# Reshaping a nanobody against a sponge protein

The target is a gamma-glutamylcyclotransferase family protein from the sponge *Amphimedon queenslandica*. Its site spans helices, strands and loops, mixing hydrophobic patches with charged side chains.

Target sequence: MASRIFVYGTLKRGEWNHHLMTNKDNGYAALISEGRLVRPYPVVIMAVEGKKYGYSPRLLPEMPPDKPENIVNGELYEVDSNMLAVLDELETHPIRYKRLQTQCILTGTPSDKFPELAKGSTVDCEVYFYNQVKPEHYLLPFISNFKSADVAD

Starting nanobody: QVQLVESGGGLVQAGGSLRLSCAASGSSLSSYIAGWYRQAPGKQREVVATSYTEDNAIYADSVKGRFTISRDNDKNTVDLQMNNLKPEDTADYYCRASGVGYGGRWIGYWGQGTQVTVSS

The two are predicted to dock like this:
Amino acid sequence: MASRIFVYGTLKRGEWNHHLMTNKDNGYAALISEGRLVRPYPVVIMAVEGKKYGYSPRLLPEMPPDKPENIVNGELYEVDSNMLAVLDELETHPIRYKRLQTQCILTGTPSDKFPELAKGSTVDCEVYFYNQVKPEHYLLPFISNFKSADVAD
Amino acid sequence: QVQLVESGGGLVQAGGSLRLSCAASGSSLSSYIAGWYRQAPGKQREVVATSYTEDNAIYADSVKGRFTISRDNDKNTVDLQMNNLKPEDTADYYCRASGVGYGGRWIGYWGQGTQVTVSS
Repeated sequence: MASRIFVYGTLKRGEWNHHLMTNKDNGYAALISEGRLVRPYPVVIMAVEGKKYGYSPRLLPEMPPDKPENIVNGELYEVDSNMLAVLDELETHPIRYKRLQTQCILTGTPSDKFPELAKGSTVDCEVYFYNQVKPEHYLLPFISNFKSADVAD
Repeated sequence: QVQLVESGGGLVQAGGSLRLSCAASGSSLSSYIAGWYRQAPGKQREVVATSYTEDNAIYADSVKGRFTISRDNDKNTVDLQMNNLKPEDTADYYCRASGVGYGGRWIGYWGQGTQVTVSS
């Protein structure tokens, strides 16, 4: 069974955890295209728990009404059940992050493997929302595009 | 290669306490995310608590405030203190250690499990 997962953080191409997506021992993952979430959400940078050096982006489940809408850019992948299990464990689903249904719009030309899709298509997918949210997290700056280089030691 | 051995399960009355212990051998747990999962009869295995470091852990909502995970990197153990046990906590409990291994592969190890039965 295949699932479609939108990634906005360290799993994207060129980012720290992307190697998990490309290693065939973990399962199957195929990039569909760049995209953005249909609905706006905050993405904030937070220190990784228990690490002296390390930050990760966290997608918060609500957009505060008094803040400008935040566009979330990322990448859409098709993954098999083995890869999904790896991602769920990496994200400690459902405790640390909760994987939920959403929609994204493709902003790039989809891979030839997905001939039913086109740039501009709205696609049903799942995304990991941070599930340990506190009010003070909404005081952090919102970002649209995560890059590991921006948070490197 | 890591081997995980659980102990401490048993029969306990509701409201009671048990301490589960997971001893690791073959490699240090300091390199892994370590945690406890459980599986009740007829249900899917679910994460109960995950320890990222000796000072950092996260818990399922159903056990928060009642269970405490503790990691001891010197003894190479990850333990689960279970207080105020309820019949709903009845399950097989499994120790899990996982992380990124050699060559970038996601690796994980399971213990064989220890049964906890909470009687009303």

Numbering runs sequentially along each chain, not by an antibody scheme. Every structure and binding effect here comes from computation rather than experiment.

## 1. R105Y

Binder Arg105, in the CDR3 loop, rests against target Asp25. What happens to binding in the R105Y mutant?

Result: It likely drops sharply. No reliable bound arrangement emerges, perhaps because tyrosine offers the acidic residue no positive charge.

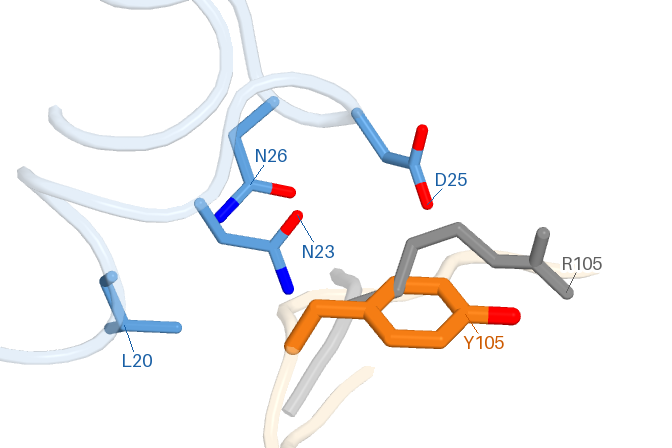
R105Y, old side chain gray and new orange, with target Leu20, Asn23, Asp25 and Asn26 in blue. Dashes in these pictures mark polar contacts in a single prediction; only those that persist from model to model count as bonds in the text.

## 2. W106Y

CDR3's Trp106 lies against target Leu20, Val86, Glu89 and Leu90, hydrogen-bonding to Glu89 and, through backbone, Asn26. Would W106Y be a gain or a loss?

Result: A large predicted loss. The binder's placement becomes uncertain; tyrosine's smaller ring probably cannot reproduce tryptophan's fit.

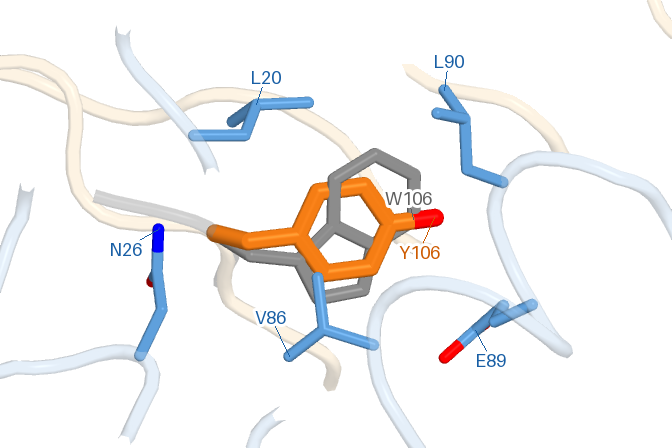
W106Y with target Leu20, Val86, Glu89 and Leu90.

## 3. T50Y

Thr50, in the binder's CDR2 loop, touches target Thr92. Does T50Y cost us anything?

Result: Yes, predicted binding falls. Tyrosine keeps that contact and adds target Ile95, while binder Ser98 settles against target Glu89, so the contacts don't explain the loss.

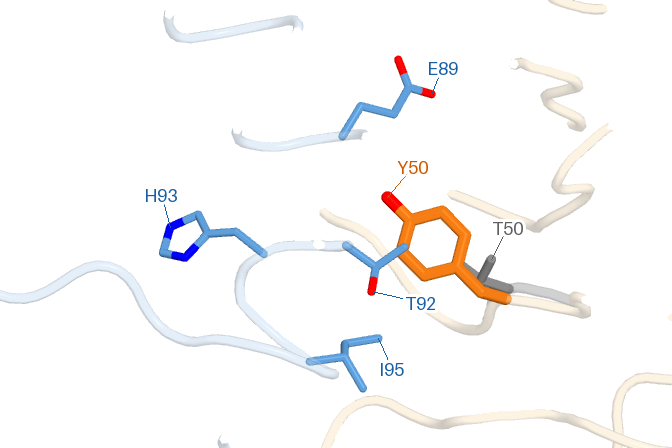
T50Y with target Glu89, Thr92, His93 and Ile95.

## 4. W106N

W106N puts a small amide where binder Trp106 covers target Leu20, Val86 and Leu90. Does it favour binding or disfavour it?

Result: The prediction strongly disfavours it. No convincing complex forms, presumably because asparagine leaves that hydrophobic patch uncovered.

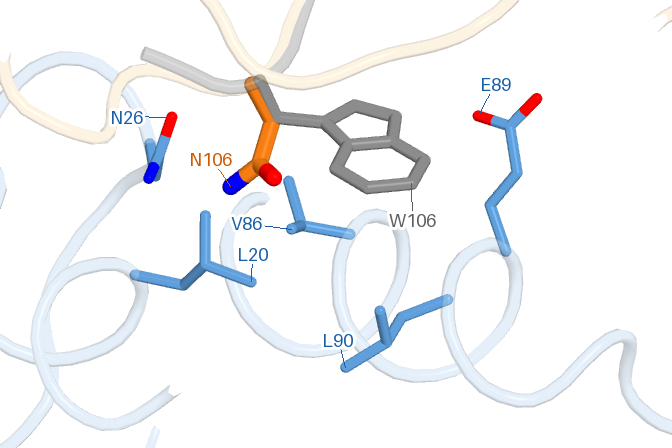
W106N laid onto the earlier design's pose, with target Leu20, Val86, Glu89 and Leu90.

## 5. I58V

CDR2's Ile58 contacts target Ile95, Arg96 and Gln132. Hypothetically, would I58V make this binder worse or better?

Result: Better, as modelled, and the replacement is carried forward. Valine keeps target Ile95 and Gln132 but loses Arg96; a smaller branched side chain may fit more comfortably.

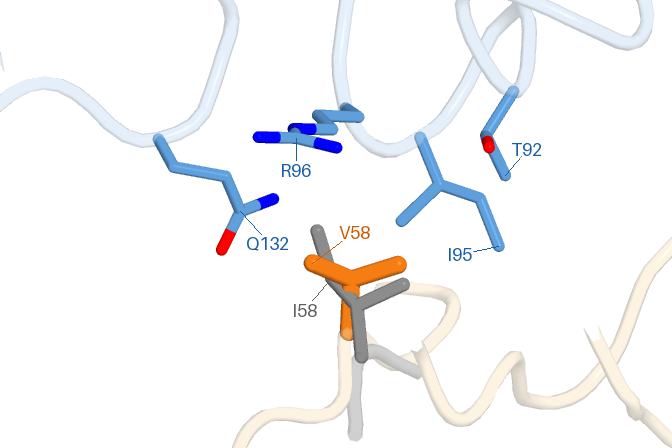
I58V with target Ile95, Arg96 and Gln132.

## 6. D55E

CDR2's Asp55 only grazes target Glu49. What happens to binding with D55E?

Result: It likely stays put, so Asp55 remains. The longer acid finds no lasting partner, suggesting this position contributes little in the current arrangement.

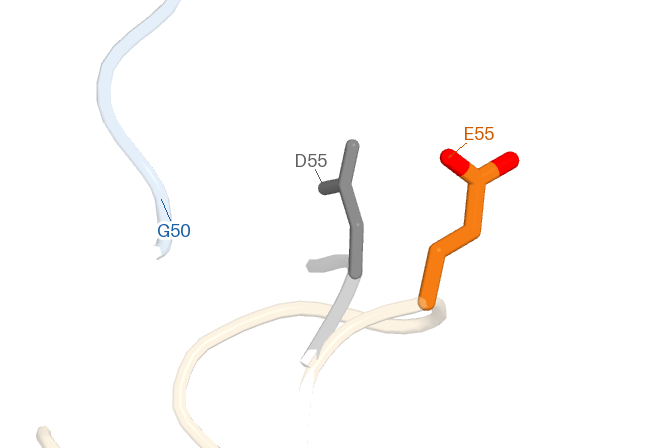
D55E with target Gly50.

## 7. G104A

CDR3's Gly104 brushes target His19, Leu20, Asn23 and Asn26. Would G104A be a gain or a loss?

Result: Neither is predicted, and glycine stays. Alanine touches target His19 and makes a backbone hydrogen bond to Asn26, while binder Val100 reaches target Leu20. Extra contacts need not bring a benefit.

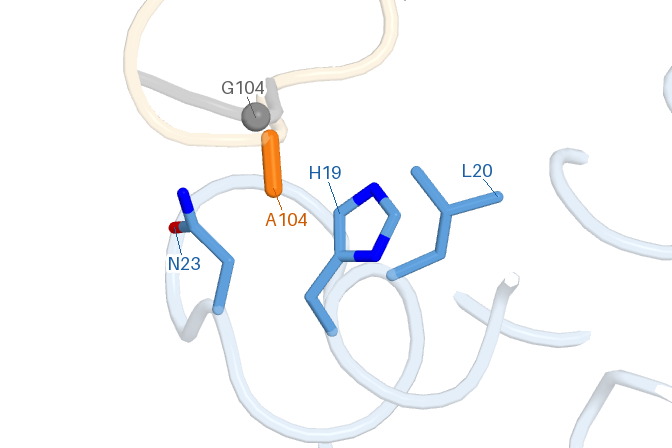
G104A with target His19, Leu20 and Asn23.

## 8. G103Q

CDR3's Gly103 makes a backbone hydrogen bond to target Asn23. Does G103Q cost us anything?

Result: No, predicted binding holds, though glutamine isn't adopted. The bond survives, probably because it needs no particular side chain, and binder Gly104 gains a backbone bond to target Asn26.

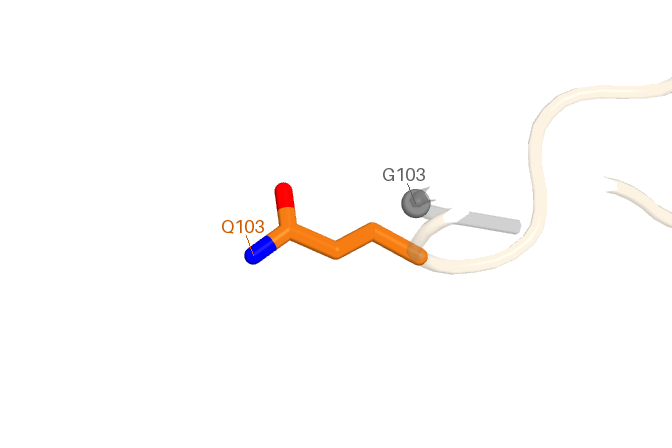
G103Q, with no target residue close enough to draw.

## 9. D55S

D55S removes the charge from binder Asp55, which skims target Glu49. Does it favour binding or disfavour it?

Result: Neither, the prediction suggests, and aspartate stays. Serine's contact is equally faint, so there was probably little repulsion to relieve.

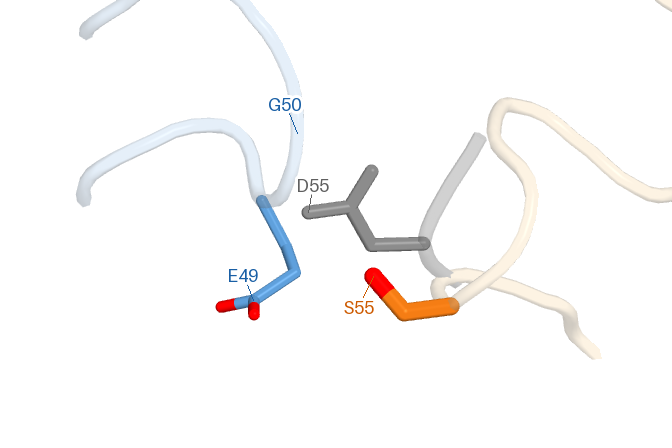
D55S with target Glu49 and Gly50.

## 10. R96Y

The binder's own Arg96, in CDR3, forms a salt bridge with target Glu89. Would R96Y make binding worse or better?

Result: Far worse, by prediction. The mutant has no dependable docking position, plausibly because neutral tyrosine cannot replace the charge pair.

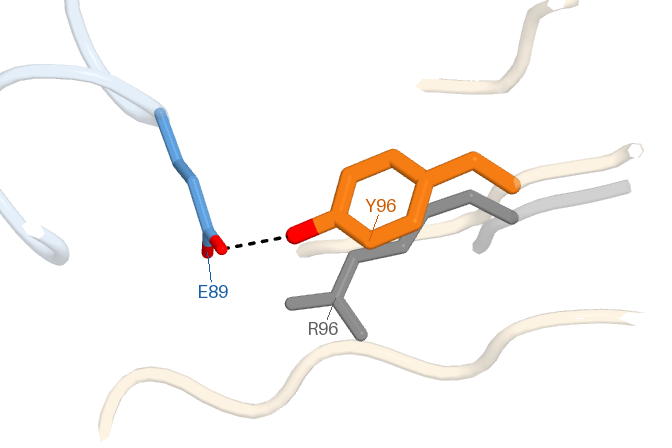
Binder replacement R96Y with target Glu89.

## 11. R105K

R105K swaps the binder arginine beside target Asp25 for another positive residue. What happens to binding?

Result: It likely holds steady, and arginine stays. Lysine still meets Asp25; binder Gly104 gains a backbone bond to target Asn26, while binder Trp106 loses target Leu20. The contrast with tyrosine suggests charge or flexibility matters here.

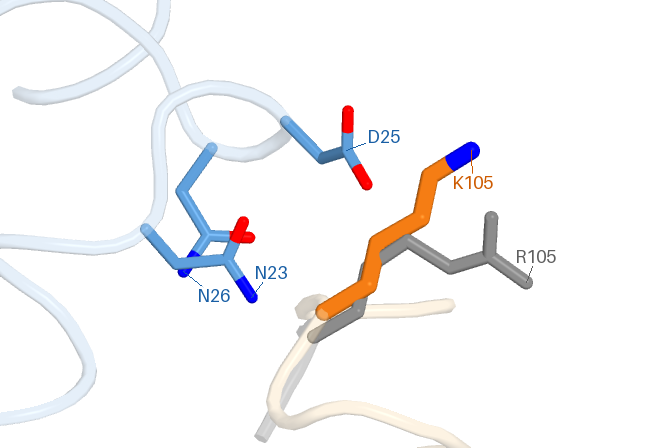
R105K with target Asn23, Asp25 and Asn26.

## 12. W106M

Binder Trp106 both covers hydrophobic target residues and hydrogen-bonds to target Glu89. Would W106M be a gain or a loss?

Result: A large computed loss, with no trustworthy bound structure. Hydrophobicity alone seems insufficient: like tyrosine and asparagine, methionine lacks the broad indole ring with its built-in hydrogen-bond donor.

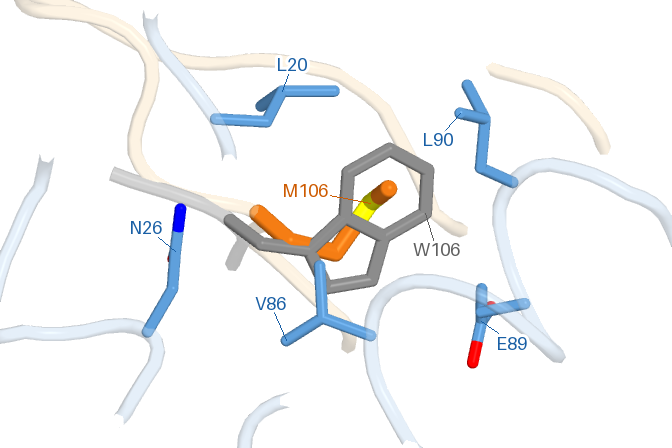
W106M with target Leu20, Val86, Glu89 and Leu90.

## 13. Y52S

CDR2's Tyr52 hydrogen-bonds to target Thr92 and leans on target Arg96. Does Y52S cost us anything?

Result: No, predicted binding improves, and Y52S joins I58V. Serine makes no stable target contact, but binder Asp55 now forms salt bridges with target Arg58 and Arg96. Removing the ring apparently lets this once peripheral acid reach them.

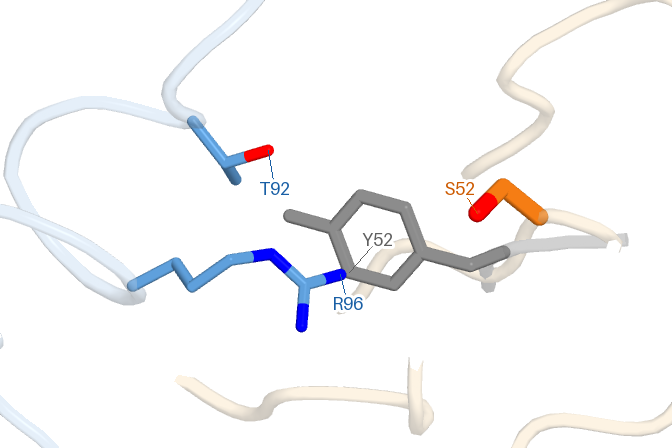
Y52S with target Thr92 and Arg96.

## 14. N56D

In the best design so far, CDR2's Asn56 makes a backbone hydrogen bond to target Arg96. Does N56D favour binding or disfavour it?

Result: Neither, as computed, so asparagine stays. The bond persists, but aspartate sits near target Glu49, whose like charge may offset any attraction to the arginine.

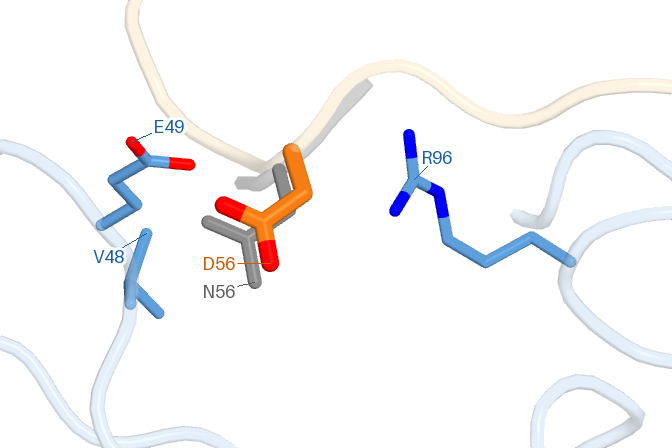
N56D with target Val48, Glu49 and Arg96.

## 15. Y59V

CDR2's Tyr59 makes only glancing contact with target Ile95 and Gln132. Would Y59V make this binder worse or better?

Result: Better, by prediction, and it is kept. Val59 makes a backbone hydrogen bond to target Gln132. Binder Ile33 meets target Leu90, and binder Glu54 gains contact with target Val48 and a backbone bond to Arg58, although binder Asn56 loses its bond. The smaller side chain may let the interface resettle.

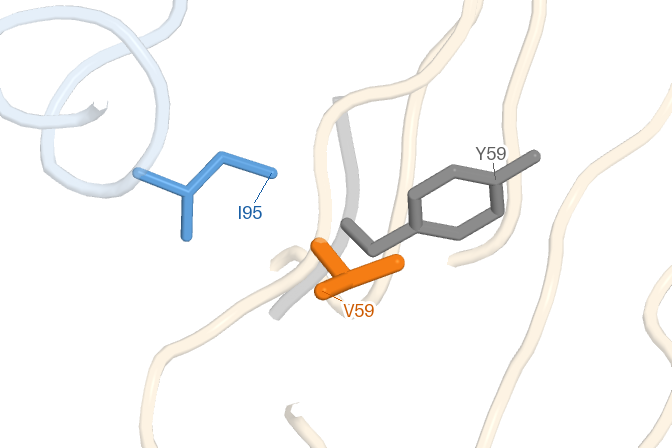
Y59V with target Ile95.

## 16. G103W

G103W adds a bulky ring at binder Gly103, still backbone-bonded to target Asn23. What happens to binding?

Result: It likely goes down. That bond holds and binder Asn56 regains its own, but binder Ile33 and Glu54 lose their new contacts. Since flexible glutamine was tolerated earlier, rigid bulk may be shifting the binder.

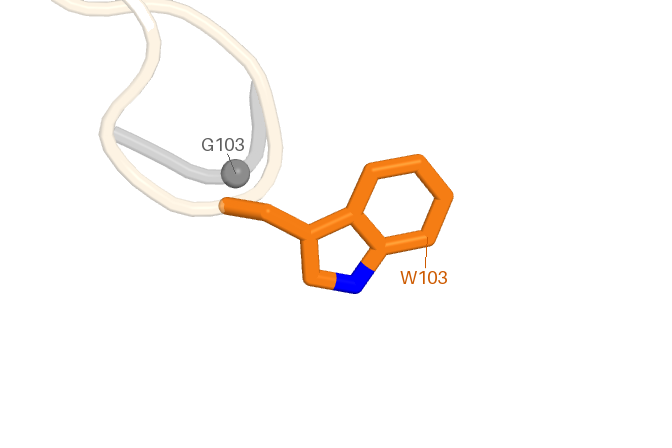
G103W, with no target residue near enough to show.

## 17. V58T

Binder Val58 now sits against target Ile95, Arg96 and Gln132. Would V58T be a gain or a loss?

Result: Neither is expected, and valine stays. Similarly shaped threonine keeps the same neighbours, suggesting size matters more than polarity here.

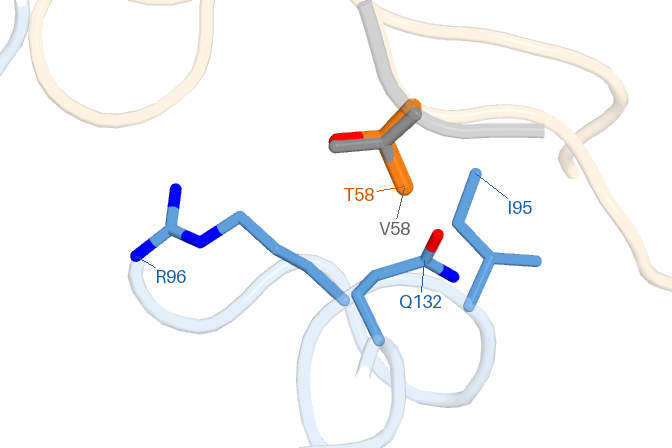
V58T with target Ile95, Arg96 and Gln132.

## 18. V100I

CDR3's Val100 touches target His19. Does V100I cost us anything?

Result: Yes, modelled binding weakens. Isoleucine contacts target Leu20 instead of His19, so its extra carbon may force a less comfortable fit.

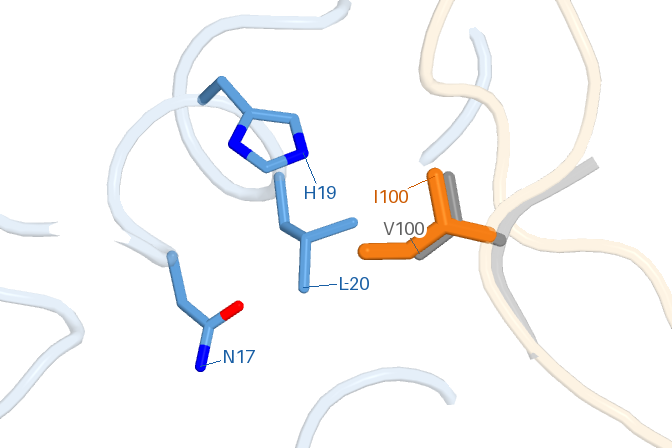
V100I with target Asn17, His19 and Leu20.

## What this target wants

The best design overall carries Y52S/I58V/Y59V and is predicted to bind far better than the start.

Final sequence: QVQLVESGGGLVQAGGSLRLSCAASGSSLSSYIAGWYRQAPGKQREVVATSSTEDNAVVADSVKGRFTISRDNDKNTVDLQMNNLKPEDTADYYCRASGVGYGGRWIGYWGQGTQVTVSS

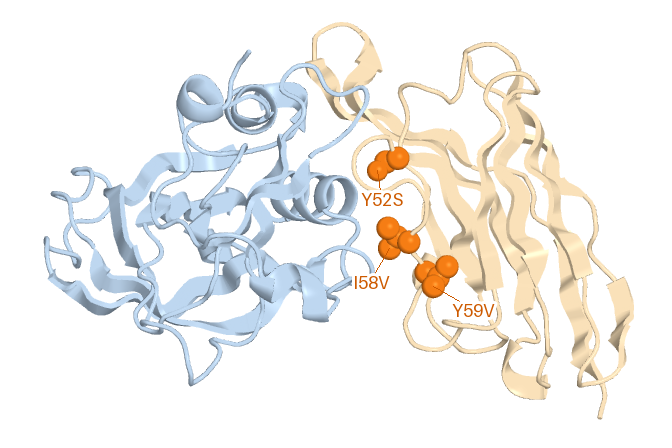
The final complex, target pale blue and binder pale orange, with the Y52S/I58V/Y59V side chains as orange spheres.

In the binder's CDR3, the predictions favour tryptophan at 106 over target Leu20, Val86 and Leu90, arginine at 96 and serine at 98 facing target Glu89, and a positive side chain at 105 beside target Asp25.

In CDR2, they favour smaller residues: serine at 52, valine or threonine at 58, and valine at 59. In the final model, binder Glu54 and Asp55 supply negative charge to the patch formed by target Arg58 and Arg96, and Asp55 also hydrogen-bonds to target Tyr130.

The predictions discourage replacing binder Trp106, trading binder Arg96 or Arg105 for tyrosine, and adding bulk through T50Y, V100I or G103W.